Reading a nanobody interface on the terminase small subunit

The starting design is a 116-residue nanobody that sits against a largely helical face of its target, the terminase small subunit, and reaches onto a neighbouring strand and loop. All structures and binding outcomes here are computed predictions, and none has been measured in an experiment.

Target sequence: MTAPEQMPRVIHLRPRASSGEGTPNEPNAVFTEPPEPLDWLSEIATEHWRREAALRELRPSDLPEFAAYCETLAEFQESSDMIKDVGLVVPDPETGLPTANPLTMIRDRADRKIAFWANRFRGR

Starting nanobody: QLQLVESGGGLVQAGGSLRLSCTASGSTKLMGWFRQGPGKEREFVAVIFVGRGRTYYVDSVKGRFTISRDNAKNTLYLQMNSLKSEDTAVYYCAAVDAEIPFGFYWGKGTRVTVSS

Computed backbone of the complex, before any changes:
């Protein structure tokens, strides 16, 4: 189903440097200005998007994965902030004795995902 | 001292659904669900950051479980759909107190058993 006659916003693209001059190939073309955050992103992820997109050459095809990267940065930030506030040890639910803060499970997963995505977007 | 009271655990067939509840006695800035299966280490299931309402899930439950909160009642929910035998565990409500430093608290846990 096609959208009504509403014109989309102007999207400025240029050929990627390694693809040469001439007619832009839309799949390989990169944004000349940082693209706007996808509208389903969380507020914190949107803040990360604006900062991170300004540092990179992104193609339209990169945007879904780039959004996932920004969401993972948000996850790392929020879990790290909470761990700082709570501390690295908490009482064990069965024994009451000190044990590792279980929020580190969330942060450490986010950290591994960040490393994966950062390697994906290197080269800018 | 923050108190957490869970309810809603029980026996359910694979493919079925169950809803867990946890009521907090005071203000929280994080609530979540953790679980421990027989002979396994405790794992994170889902958390919600109360301020902005952001939620995070472990990958194995994403798309099947939904965490939510009724702010007026200080009550946390976990809607569990498409349950699998691997979801069998004691589910613990956890929370961070909004004001007390280092205030991390657990509920007593509620048992969920998924029969094949």
């Amino acid at each position: 189903m096609t959208a009504p006659e509403q014109m989309p916003r102007v999207i400025h693209l240029r050929p990627r440097a390694s693809s040469g001059e001439g007619t832009p190939n839309e799949p390989n073309a990169v944004f000349t200005e940082p693209p706007e955050p996808l509208d389903w992103l969380s507020e914190i992820a949107t803040e990360h998007w604006r900062r991170e997109a300004a540092l990179r050459e992104l193609r339209p095809s990169d945007l879904p994965e780039f959004a996932a990267y920004c969401e993972t940065l948000a996850e790392f930030q929020e879990s790290s902030d909470m761990i700082k506030d709570v501390g690295l040890v908490v009482p064990d639910p069965e024994t009451g004795l000190p044990t590792a803060n279980p929020l580190t499970m969330i942060r450490d997963r986010a950290d591994r995902k960040i490393a994966f995505w950062a390697n994906r977007f290197r080269g800018r | 001292q923050l108190q957490l009271v869970e309810s809603g655990g029980g026996l359910v067939q694979a493919g079925g659904s169950l809803r867990l509840s946890c009521t907090a006695s005071g203000s929280t800035k994080l609530m979540g669900w953790f679980r421990q299966g027989p002979g396994k280490e405790r794992e994170f299931v889902a958390v919600i950051f109360v301020g902005r309402g952001r939620t995070y899930y472990v990958d194995s439950v994403k798309g099947r479980f939904t965490i939510s909160r009724d702010n007026a009642k200080n009550t946390l929910y976990l809607q569990m759909n498409s349950l699998k035998s691997e979801d069998t565990a004691v589910y613990y409500c956890a929370a961070v107190d909004a004001e007390i430093p280092f205030g991390f608290y657990w509920g007593k846990g509620t048992r969920v058993t998924v029969s094949s």

Numbering is sequential along each chain, without an antibody scheme. The nanobody's L30, F49, V96 and F104 cover a hydrophobic patch that includes the target's M82, V86, V90, P102 and L103. Nearby, binder R54 and Y56 meet the target's acidic E71, E75 and E78. Each mutant is made from the working design, meaning the best so far, and compared with it. All substitutions are in the binder.

What does F49L do? Prediction: it is expected to reduce affinity sharply. Binder F49 rests against target E78 and M82, and with leucine the model finds no reliable pose. The smaller side chain may be a poor replacement for a flat ring against this helix.

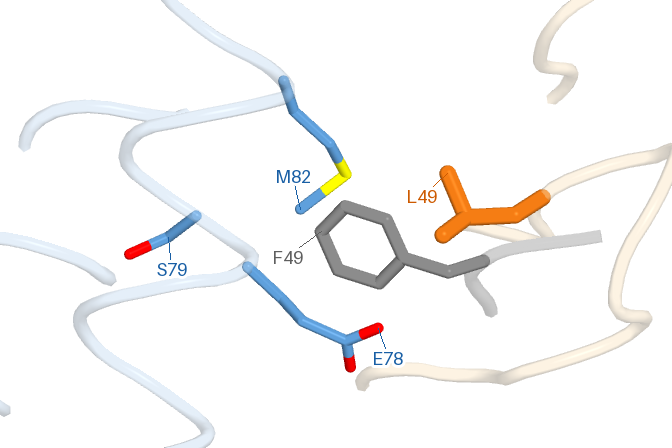
F49L beside target E78, S79 and M82, with the old side chain gray, the new one orange and target residues blue. Throughout, dashed lines are the polar contacts of just the one model drawn; the text counts only contacts that most of the models share.

How do R52M and F104T fare together? Prediction: the pair is far inferior by the score. Binder R52 touches target I44, while F104 spans target V86, V90, P102 and L103. The mutant cannot be placed confidently. Losing the large ring is a plausible cause, but the two effects are not separated.

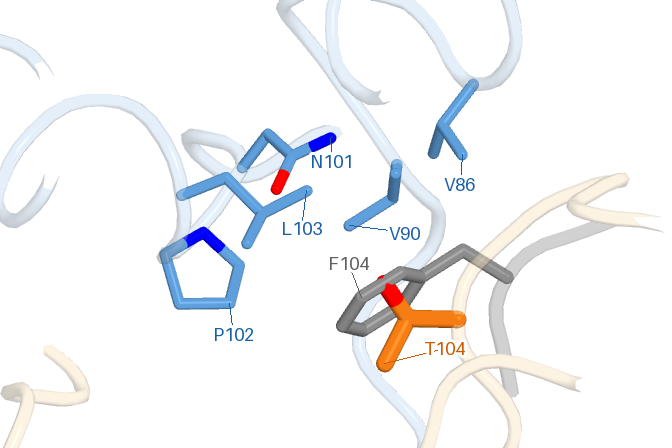
F104T among target V86, V90, P102 and L103.

What about R52I alone? Prediction: binding is expected to stay about the same. Isoleucine gives up the contact with target I44, and binder D59 loses its salt bridge to target K113. Neither interaction seems essential, and the start remains the working design.

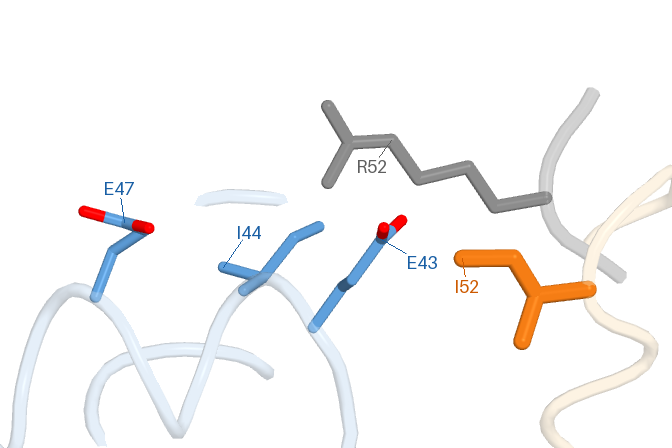
R52I near target E43, I44 and E47.

What follows from V96I? Prediction: modelled binding weakens greatly. Binder V96 nestles against target M82 and V86. Isoleucine adds just one carbon, yet no dependable pose emerges, suggesting that there is little spare room.

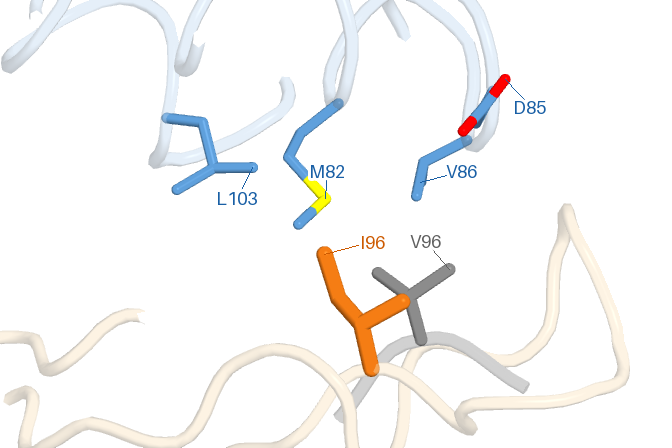
V96I with target M82, D85, V86 and L103.

How does L30V compare? Prediction: it is expected to impair binding severely. Binder L30 touches both M82 and L103 of the target. The shorter valine may fail to reach them, though the mutant's placement is too uncertain to tell.

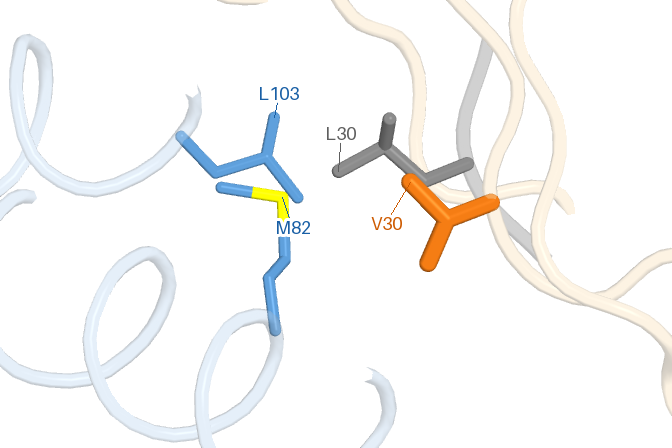
L30V beside target M82 and L103.

What happens with Y56M? Prediction: it is expected to enhance affinity, and it enters the working design. Tyrosine lies against target E75 and E78, hydrogen bonding to E78 and to the backbone of A74 and E75. Methionine keeps only the packing against E75, while binder R54 gains contact with target A74. A flexible side chain may let its neighbours settle better, outweighing the lost hydrogen bonds.

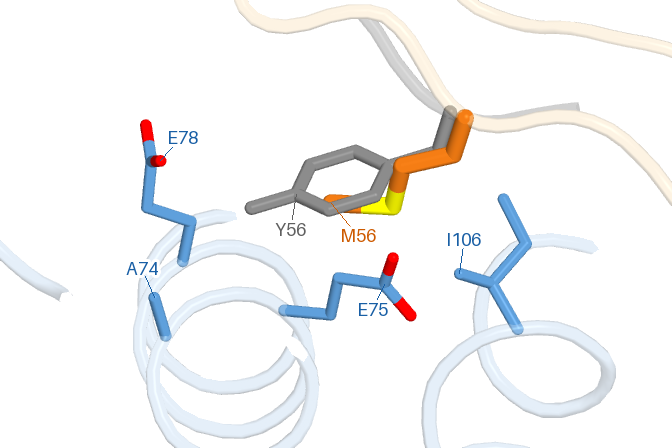
Y56M with target A74, E75, E78 and I106.

What is the effect of L30I? Prediction: the mutant is far inferior by the score. Leucine's contacts with target M82 and L103 give way to an uncertain pose. Isoleucine is the same size as leucine but, like valine, branches next to the backbone, so shape probably matters here.

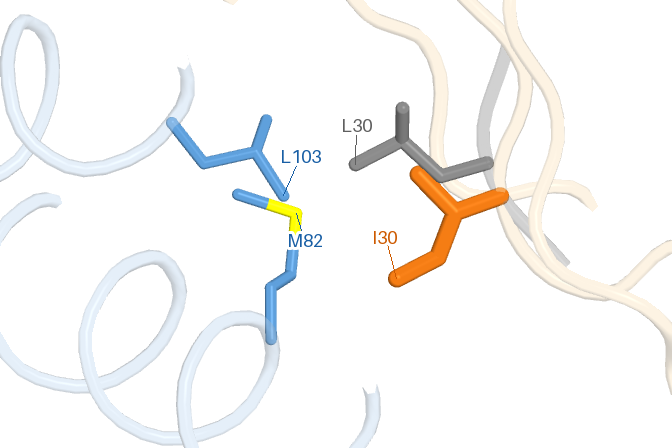
L30I beside target M82 and L103.

What does F49L do with M56 in place? Prediction: it again weakens computed binding greatly. This time there is a pose to inspect. Leucine retains target E78 but loses M82, and binder F34 loses contact with target M105. The ring appears to supply a reach that leucine lacks.

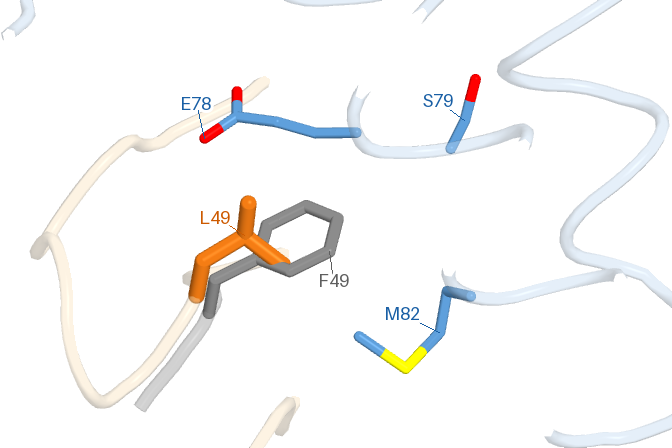
F49L against target E78, S79 and M82.

How does R52N fare? Prediction: it is expected to strengthen binding and is carried forward. Arginine's contact with target I44 is exchanged for a hydrogen bond from asparagine to target E78. A short, neutral donor seems well suited to that carboxylate, offering something isoleucine cannot.

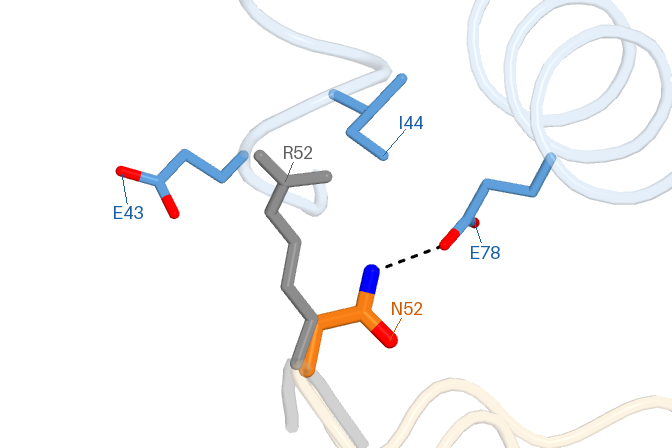
R52N near target E43, I44 and E78.

What comes of combining P101H and F102V? Prediction: the pair is expected to reduce affinity. Binder P101 grazes target D85, whereas histidine has no lasting contact. Binder F102 makes a backbone-to-backbone hydrogen bond with target D85 and lies against V86 and G87; valine touches D85 and V86 without that bond.

Elsewhere, binder R42 loses target D92 and P93, and binder Y92 also loses P93, although binder D59 gains a salt bridge to target K113. The losses may explain the decline, but neither substitution can be singled out.

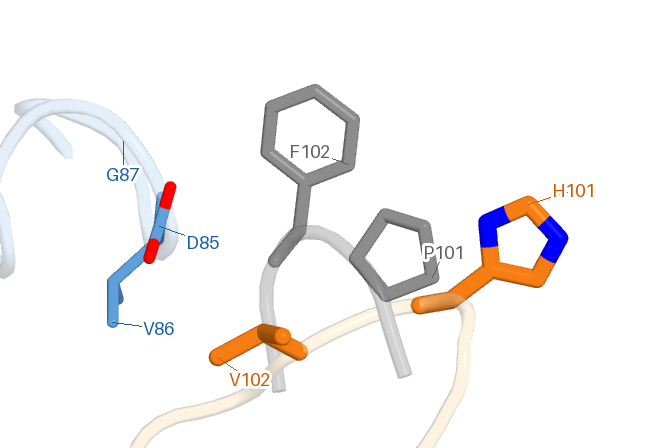
P101H and F102V beside target D85, V86 and G87.

And R54S with P101V? Prediction: modelled binding is greatly impaired. Binder R54 forms salt bridges with target E71 and E78 and a hydrogen bond with S42, while serine offers only a hydrogen bond to E78. Valine loses proline's light touch on target D85, and binder Y92 loses target P93. Removing a positive charge from an acidic patch is the likelier cause, though it is not tested alone.

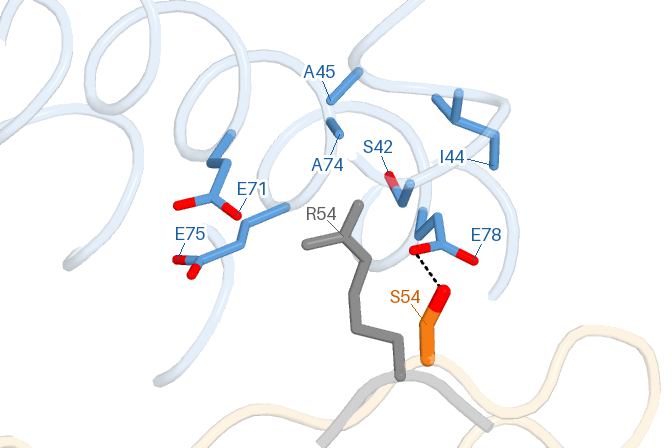
R54S among target S42, E71, A74, E75 and E78.

What does F104Y change? Prediction: expected affinity falls steeply, and no trustworthy pose remains. Phenylalanine sits among the target's nonpolar V86, V90, P102 and L103. Tyrosine's added hydroxyl may crowd this site or be buried without a partner.

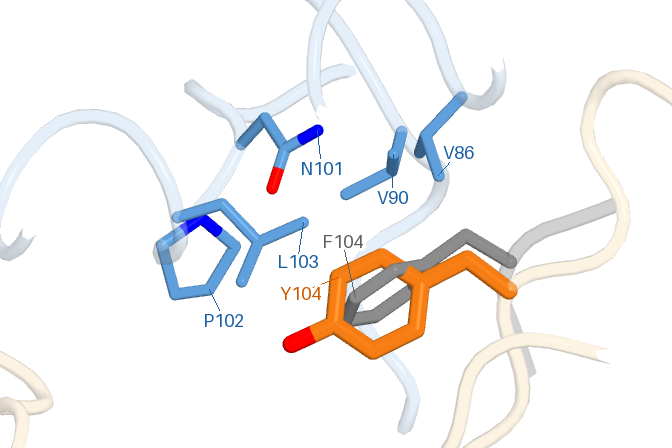
F104Y among target V86, V90, P102 and L103.

How does F49N compare? Prediction: it is far inferior by the score, with no confident placement. Small, polar asparagine probably cannot replace the ring's packing against target E78 and M82.

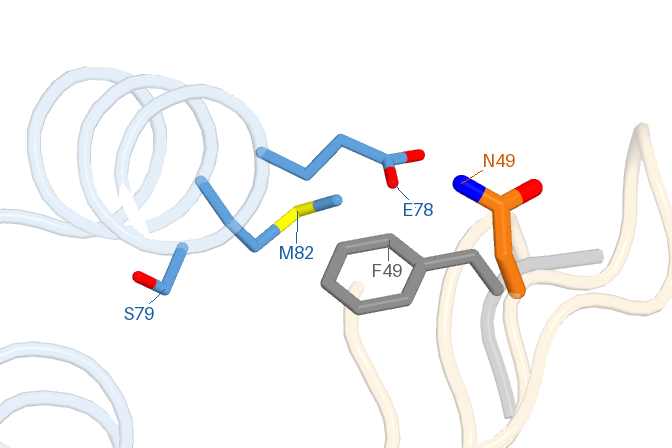
F49N, laid onto the earlier design's pose, with target E78, S79 and M82.

What happens with N52D? Prediction: it is expected to weaken binding greatly. The hydrogen bond to target E78 gives way to a negative charge close to that glutamate. Binder V96 also loses target M82, though binder M56 and F102 gain packing against target I106 and D85, respectively. Because aspartate and asparagine are so alike in shape, repulsion and the lost donor are the likely explanation.

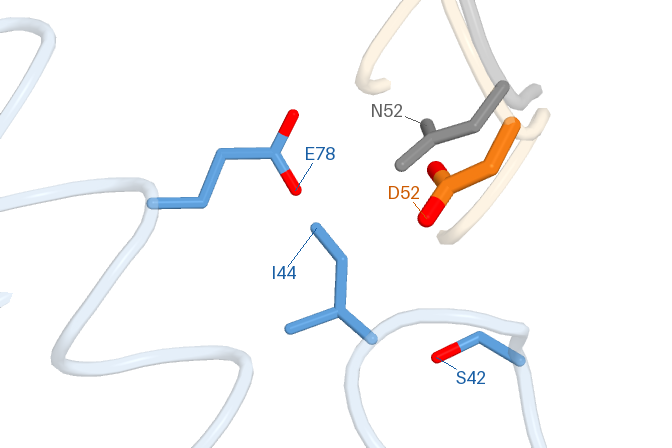
N52D near target S42, I44 and E78.

What do N52S and F102G do together? Prediction: they improve modelled binding, and both join the working design. Serine preserves the hydrogen bond to target E78. Glycine sheds the ring's contacts with target V86 and G87 but keeps the backbone bond to D85, which the earlier valine mutant lacks.

Binder F49, R54 and M56 also gain contacts with target S79, E75 and I106, respectively. Smaller side chains may allow closer seating, but the credit belongs to the pair.

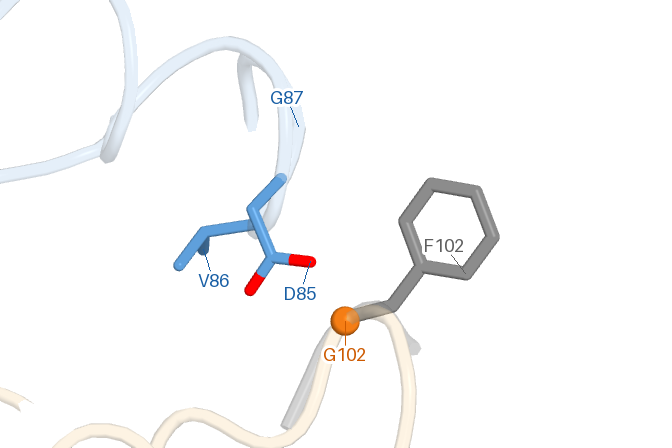
F102G beside target D85, V86 and G87.

What is the effect of F49H? Prediction: a large loss of affinity is expected. Binder F49 now contacts target E78, S79 and M82, and histidine leaves the pose unresolved. Its ring is smaller and more polar, so aromatic character alone seems insufficient.

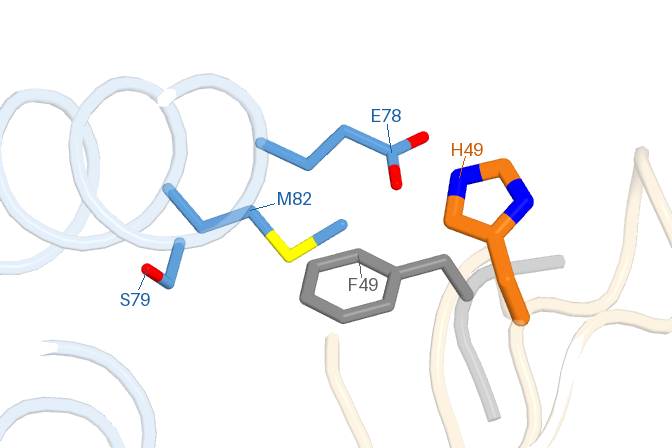
F49H with target E78, S79 and M82.

How does V96W fare? Prediction: it severely impairs computed binding, leaving no reliable arrangement of the complex. Tryptophan probably overfills the space valine occupies against target M82 and V86, in keeping with the isoleucine result.

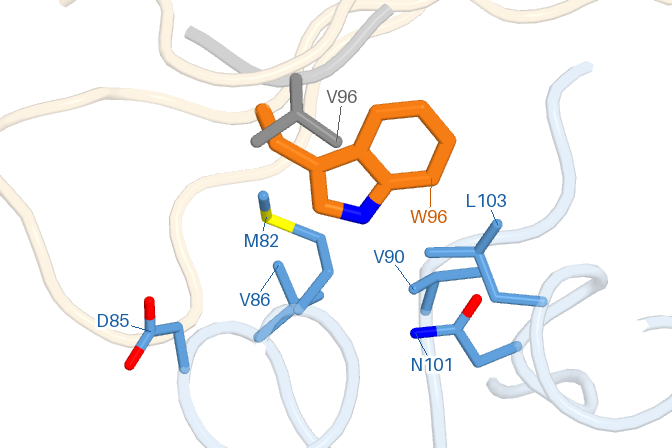
V96W among target M82, V86, V90 and L103.

What follows from K29F? Prediction: binding is expected to weaken sharply. Binder K29 lies along target M82 and D85 and forms a salt bridge with the latter. The mutant cannot be positioned with confidence, perhaps because phenylalanine offers bulk without the complementary charge.

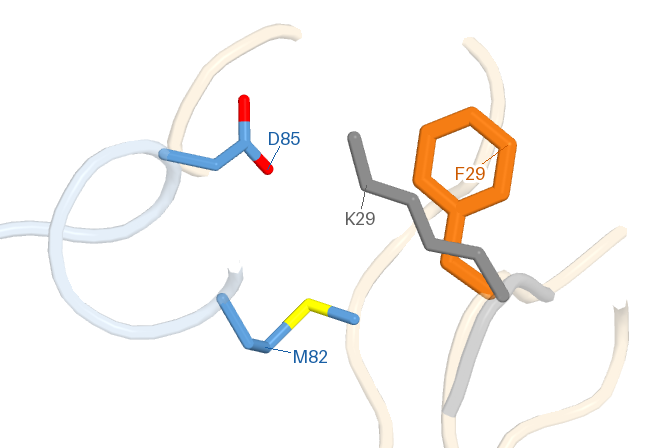
K29F beside target M82 and D85.

What does V50I do? Prediction: expected affinity is essentially unchanged, and the working design keeps valine. Neither side chain makes a lasting contact with the target, which may be why the extra carbon matters so little.

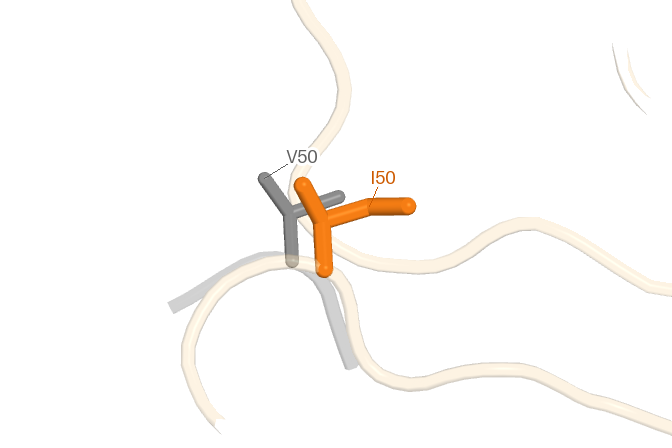
V50I, with no target residue close enough to be drawn.

The best design overall carries R52S (by way of asparagine), Y56M and F102G. It is far superior to the start by the score, and its interface is predicted with moderate confidence.

Final nanobody: QLQLVESGGGLVQAGGSLRLSCTASGSTKLMGWFRQGPGKEREFVAVIFVGSGRTMYVDSVKGRFTISRDNAKNTLYLQMNSLKSEDTAVYYCAAVDAEIPGGFYWGKGTRVTVSS

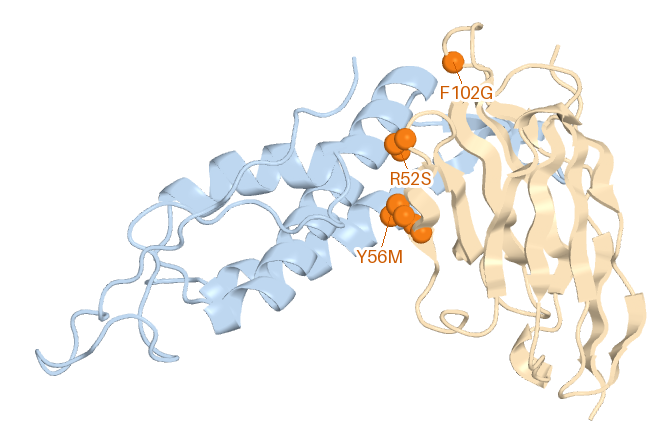
The final complex, with the target pale blue, the binder pale orange and side chains that differ from the start as orange spheres.

For this target, the predictions favor a closely fitted hydrophobic centre. Binder L30, F49, V96 and F104 cover the patch around target M82, V86 and L103, and even conservative replacements fare badly. That argues for leucine at 30, a compact valine at 96 and phenylalanine at 49 and 104. Binder F34, F44, V47 and W106 extend the packing, while R42 and D59 pair with target D92 and R109, although none of these positions is varied.

Around that centre, the predictions favor partners for the target's acidic residues: binder K29 for target D85, binder R54 for target E71 and E78, and a small, neutral hydrogen bond donor at binder position 52 for E78. Methionine is preferred to tyrosine at binder position 56, and position 102 appears able to do without a side chain while its backbone bonds to target D85. The changes to avoid are a negative charge beside target E78, removal of the positive charges at binder positions 29 and 54, and altered size, branching or polarity in the hydrophobic centre.